The target is a SnoaL-like domain-containing protein from Sphingomonadales.

Target sequence: MSDAIEQIRLLKARYFRFMDGKDWAGLRTLFTDDVILDVRGGLAPSKIDDSYAEPPVRGADEAVAFLRGALDATVSIHQGYMPEITIIDDENASGIWAMADIIRAPEGAPFREMRGHGHYHETYRRIGGDWRIATLRLTRLAVDIS

Starting minibinder sequence: SNKRRLTKEERERIAEELVEKVMKRLKERGVEFDPERTKRFIRRIALYQLLFVRGGNLDVEAYAELLAQGMIKIIRD

This is the structural model for those sequences.
């Protein structure tokens, strides 16, 4: 019963650790094959026109490739807090996480450091006894860039 | 400090230029890739990261090289 909530907390903890540790193979295992990754709201809403954002990334291989393309050369720190996890049924759940990140980019990148605060809005699906991220949407309250 | 953001038109132009420069680098280095999938991928990353530009300090050649290096690592894995 509470086992599912515990497993989803571990799933998200591994997501942060694998992504920031650049363990892309590990990160791949945390997604459903058909995952939808939506980071179009990755800047503060008042400063981003979502009409210019690409459609959400679909598919686990594409999602990992996108995150790798954006983060592999960076020092990245992503942390999540105080999740509101809802168990919908034996195979489906959702979660909202407060989150913060720091991205320090290498020479040549279009920015040096980004600091953001916002929320992850996620759904999870249980597959073969394991919970995986099925959708992940990032929204921002604030973004500071230097 | 630089506060000017790129306009929509500027981001689209620069992203198109980056796609061309990265694709050229991949071809020159003999990397096998799906052209349409790779262009879409580069464009998506570029359009996202260009939202973070402040002021006129973007070195397009350096950024294209960084993107190309990242792309090669992804393709080879």
């Amino acid at each position: 019963m509470s086992d599912a909530i515990e497993q989803i907390r571990l799933l998200k903890a591994r997501y942060f650790r694998f992504m920031d540790g650049k363990d892309w193979a590990g990160l791949r295992t945390l997604f459903t094959d058909d995952v939808i990754l939506d980071v179009r709201g990755g800047l503060a809403p008042s400063k981003i026109d979502d009409s210019y954002a690409e459609p959400p990334v679909r598919g686990a291989d594409e999602a990992v490739a996108f995150l790798r393309g954006a983060l592999d050369a960076t020092v990245s720190i992503h942390q999540g807090y105080m999740p509101e996890i809802t168990i919908i049924d034996d195979e489906n759940a959702s979660g909202i996480w407060a989150m913060a990140d720091i991205i320090r980019a290498p020479e040549g990148a279009p920015f040096r450091e980004m600091r953001g605060h916002g929320h992850y809005h996620e759904t999870y699906r249980r597959i073969g006894g394991d919970w995986r991220i099925a959708t992940l949407r990032l929204t921002r309250l604030a973004v500071d860039i230097s | 400090s630089n506060k000017r953001r790129l306009t929509k038109e500027e981001r689209e132009r620069i992203a198109e230029e980056l796609v061309e420069k990265v694709m050229k680098r991949l071809k020159e280095r003999g990397v096998e890739f799906d052209p349409e999938r790779t262009k879409r991928f580069i464009r998506r990353i570029a359009l996202y990261q260009l939202l973070f530009v402040r002021g006129g300090n973007l070195d397009v050649e350096a950024y294209a090289e960084l993107l190309a290096q990242g792309m090669i690592k992804i393709i080879r894995d």

Every structure here is modelled and every binding effect is a prediction, not a measurement.

The starting design is the first reference, the best design so far. Its K8, in helix 1, only grazes target S51. Is there any binding benefit from K8V?

Prediction: No benefit, no harm. Valine brushes target D50 instead, and neither contact seems to matter much. The reference stands.

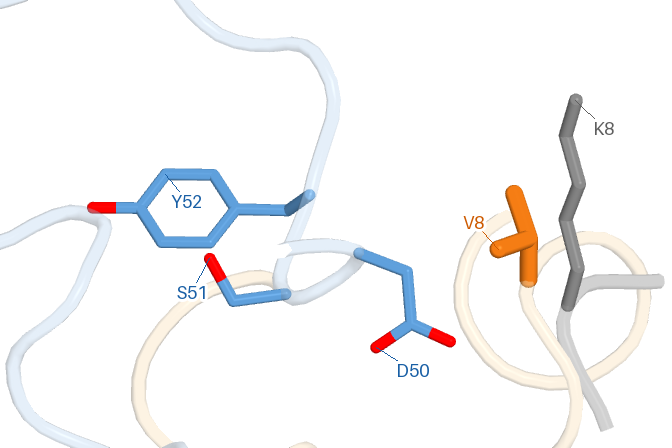
K8V near target D50, S51 and Y52, with the old side chain gray, the new one orange and target residues blue. Dashes in these pictures mark polar contacts in a single prediction; the discussion ignores those that don't recur across predictions.

Binder K73, in helix 3, forms a salt bridge with target D72. Where does K73V belong: stronger binder, weaker binder, or no change?

Prediction: Weaker binder. Valine only skims target R68. Binder F52 gains target V143 and binder R54 loses target I145, but the missing charge pair is the likeliest cause.

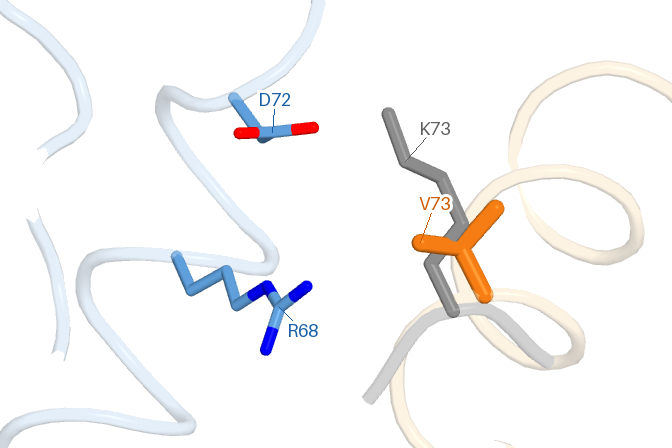
K73V with target R68 and D72.

Binder R76, in helix 3, has no lasting contact with the target. Suppose R76Q were present. Would this become a poorer binder?

Prediction: No, a better one, and R76Q joins the reference. Glutamine makes no lasting contact either, so the contacts leave the gain unexplained.

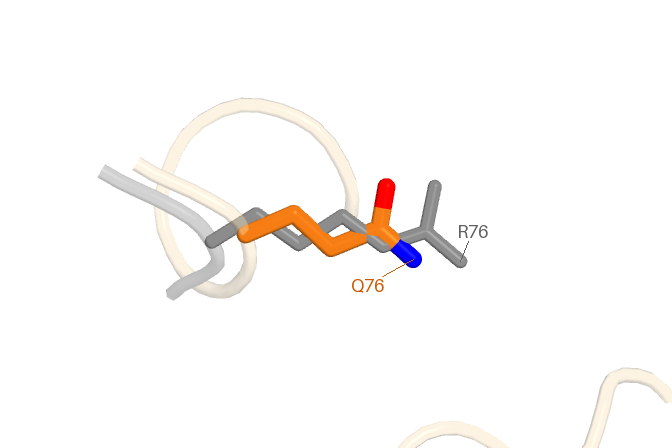
R76Q, with no target residue near enough to draw.

Binder R54, in a loop, rests against target I145. Could you tell me whether R54I loses or gains affinity relative to the reference?

Prediction: It loses affinity. Isoleucine still meets I145, so the contacts offer no clear reason. A more hydrophobic side chain is not automatically better beside a hydrophobic partner.

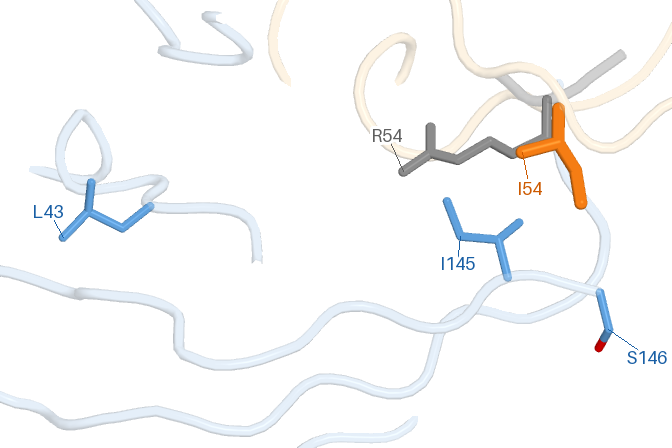
R54I with target L43, I145 and S146.

Binder L51, in helix 2, lies against target L43 and Y52. Does binding get worse or better with L51M?

Prediction: Most likely neither, so leucine stays. Methionine keeps both partners, although binder F52 loses target M114. Either nonpolar side chain seems to suit this patch.

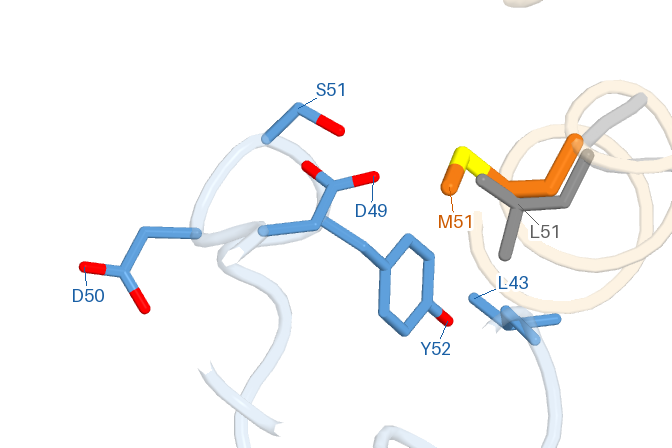
L51M with target L43 and Y52.

Binder R37, in helix 2, forms a salt bridge with target E62. What is your best estimate: does R37I strengthen, weaken or preserve binding?

Prediction: It weakens binding. Isoleucine finds no stable partner, and binder R54 loses target I145. Reaching E62 probably takes a long, positive side chain.

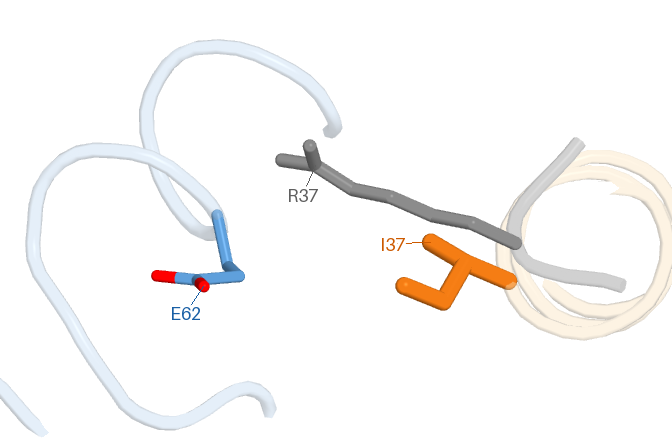
R37I with target E62.

Binder A62, in helix 3, lightly touches target G108. Any binding benefit from A62K?

Prediction: Neither benefit nor harm, so alanine stays. Lysine packs against G108 and forms a salt bridge with target E107. That pairing may be too exposed to water to add much.

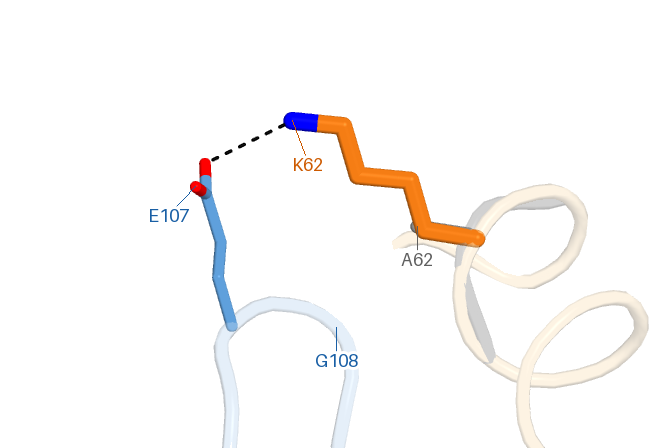
A62K with target E107 and G108.

Binder K73 still pairs with target D72 in the reference. Which bin fits K73Y: stronger binder, weaker binder, or no change?

Prediction: Much weaker binder. Tyrosine loses the salt bridge and merely grazes target R68. As with valine, the absent positive charge is the probable cause, and the ring's bulk may add to the cost.

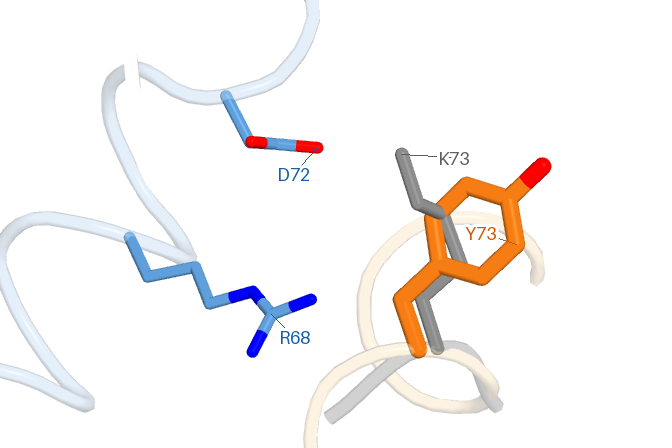
K73Y with target R68 and D72.

Binder R5, in the opening loop, holds no consistent target contact in the reference. Suppose R5E were present. Would binding be poorer?

Prediction: No, about as good as before, so arginine stays. Glutamate touches target K47 without forming a salt bridge, which suggests that charge here matters little.

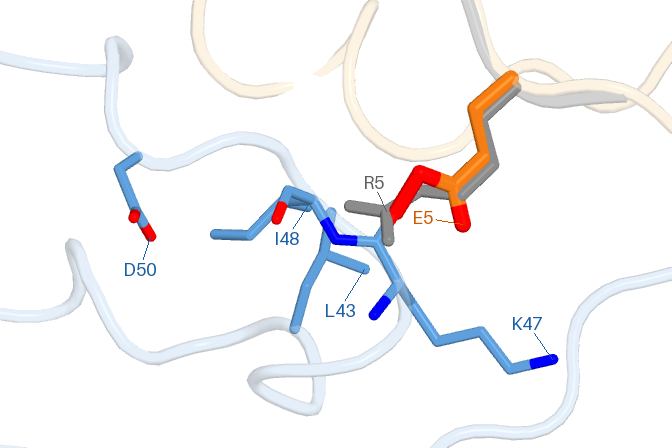
R5E with target L43, K47, I48 and D50.

Binder L47, in helix 2, sits against target Y52 and E54. Does L47F lose or gain affinity relative to the reference?

Prediction: It loses affinity. Phenylalanine keeps Y52 but trades E54 for target A53. Binder R44 gains a salt bridge with target E62 and loses its hydrogen bond to target P55, while binder F41 and R54 lose target F66 and I145, respectively. The larger ring seems to unsettle its neighbours.

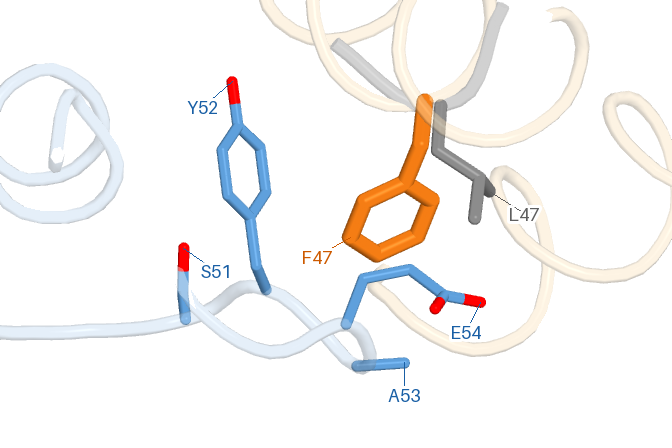
L47F with target Y52, A53 and E54.

Binder Y63, in helix 3, packs against target P110 and shares a backbone hydrogen bond with target G108. Can you tell me whether binding gets worse or better with Y63N?

Prediction: Far worse, most likely. Asparagine hydrogen-bonds to the G108 backbone but loses P110. Aromatic rings pack well against proline, and a small amide probably cannot replace that surface.

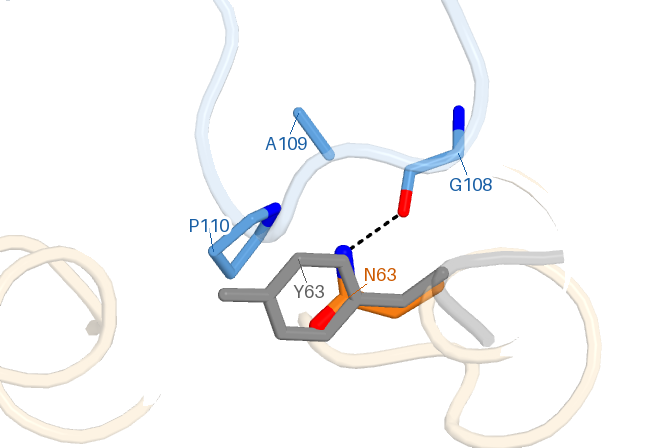
Y63N with target G108, A109 and P110.

Binder R44, in helix 2, hydrogen-bonds to the backbone of target P55 and lies across target V57 and F66. Would you estimate that R44Y strengthens, weakens or preserves binding?

Prediction: It weakens binding, by this estimate. Tyrosine keeps V57 and F66 and adds target E54, but gives up the hydrogen bond. Binder R5, F41 and R43 gain contacts, while binder R54 loses one. The extra contacts apparently cannot replace arginine's hold on the backbone.

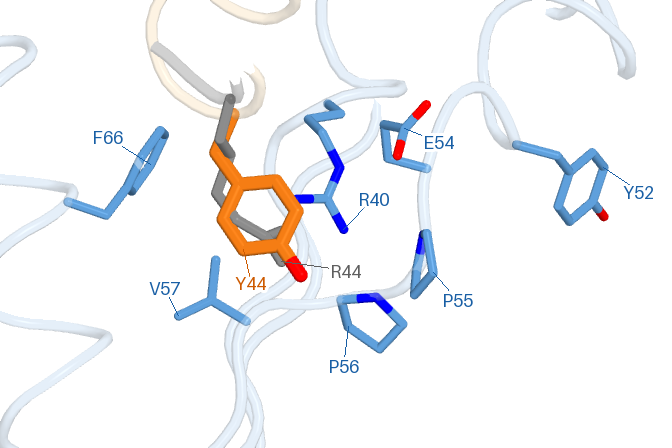
R44Y with target E54, P55, V57 and F66.

Binder L66, in helix 3, nestles against target loop residues P106, G108 and A109. Any binding benefit from L66N?

Prediction: None. It is a major liability. Asparagine only brushes target P106 and E107, and binder R54 loses target I145. This stretch of small residues seems to need a nonpolar partner.

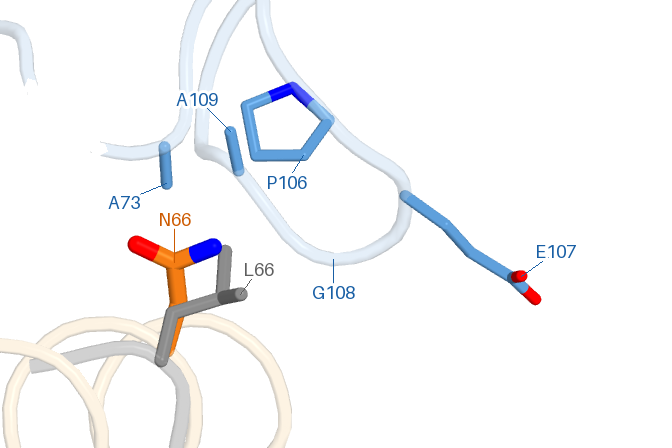
L66N with target P106, E107, G108 and A109.

Binder V53, in the loop after helix 2, touches target P110. Is V53K a stronger binder, a weaker binder, or no change?

Prediction: Stronger binder, and V53K joins R76Q in the reference. Lysine keeps P110, and binder L50 now reaches it too. No salt bridge appears, so the gain may come from closer packing around the proline.

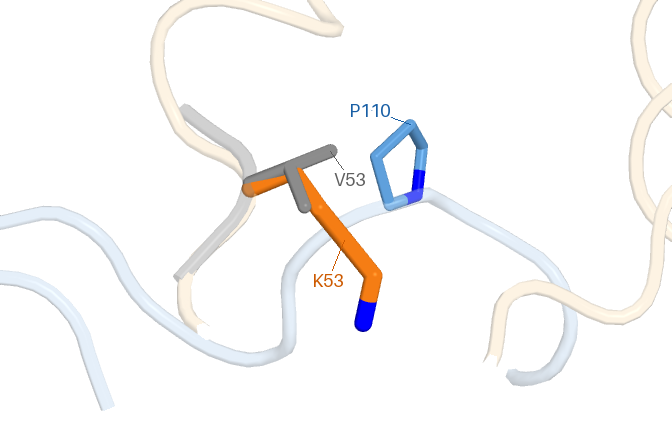
V53K with target P110.

Binder F52, in helix 2, fits among target L43, F111, M114, V143 and I145. Suppose F52P were present. Would this become a poorer binder?

Prediction: Yes, a far poorer one. The variant cannot be placed on the target with confidence. Proline removes the ring from a hydrophobic cluster and may also distort the helix, and this round cannot separate those effects.

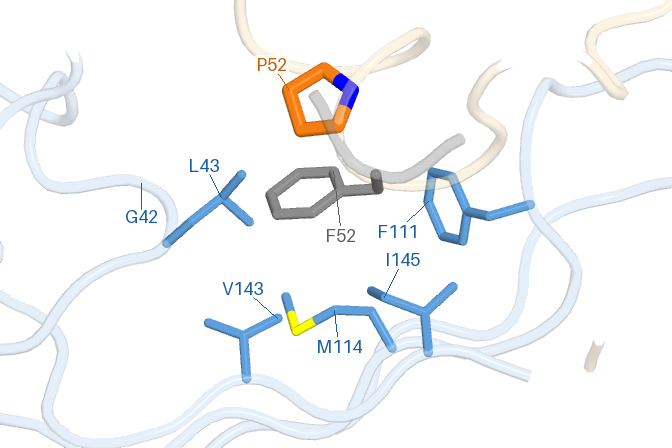
F52P laid onto the earlier design's pose, with target L43, F111, M114, V143 and I145.

Binder K73 retains its salt bridge with target D72. Would K73L lose or gain affinity against the reference?

Prediction: It loses a great deal of affinity. Leucine makes no lasting contact, the binder shifts, and binder R54 and D77 lose their packing against target I145 and R68, respectively. Valine, tyrosine and leucine differ in shape but all lack the charge, which points to the salt bridge.

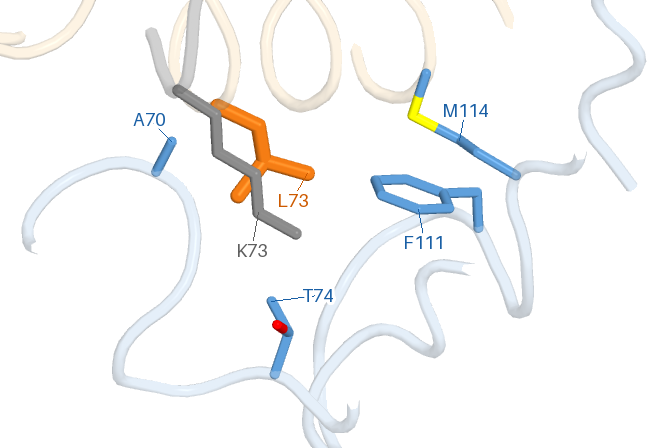
K73L, with the old binder laid onto the new pose, and target A70, T74, F111 and M114.

Binder F41, in helix 2, rests on target A65. Does binding get worse or better with F41R?

Prediction: Better, most likely, and F41R enters the reference. Arginine keeps A65 and adds a salt bridge with target E62, while binder Y48 gains a hydrogen bond to target R140. Its hydrocarbon stem probably preserves the packing as its charged tip reaches the acid.

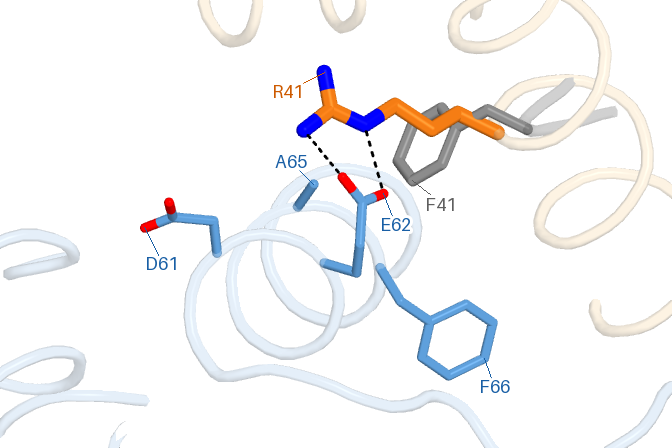
F41R with target D61, E62, A65 and F66.

The best design overall carries F41R/V53K/R76Q. It is predicted to bind far better than the starting design, with a confidently modelled interface.

Final sequence: SNKRRLTKEERERIAEELVEKVMKRLKERGVEFDPERTKRRIRRIALYQLLFKRGGNLDVEAYAELLAQGMIKIIQD

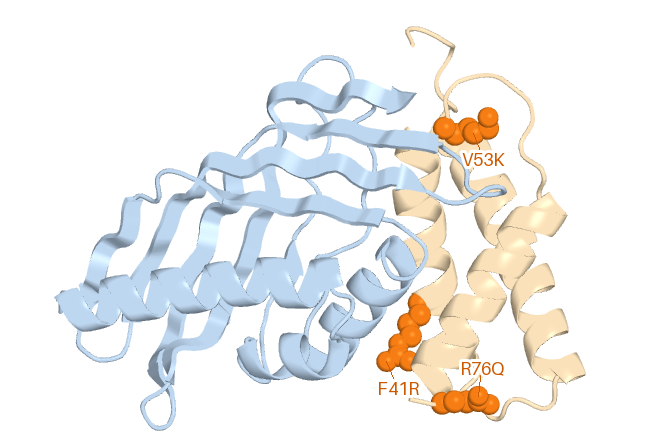
The final complex, with the target pale blue, the binder pale orange and the side chains that differ from the start as orange spheres.

What does this target want from a binder? The predictions favor nonpolar packing combined with well-placed positive charges. Binder F52 fills the cluster around target F111, while binder Y63 and L66 offer an aromatic ring and an aliphatic side chain to the target's P106 to P110 loop. Beside target Y52, binder position 47 prefers leucine to phenylalanine, and position 51 accepts leucine or methionine.

The favored charges are binder K73 opposite target D72, and binder R37 and R41 opposite target E62. Binder R44 suits the target's P55 backbone. Binder K53, R54 and Q76 are also preferred, for less certain reasons, whereas the mutations tried at 5, 8 and 62 make little difference.

The predictions argue against uncharged replacements at binder positions 37, 44, 54 and 73, small polar residues at 63 and 66, extra bulk at 47, and proline at 52.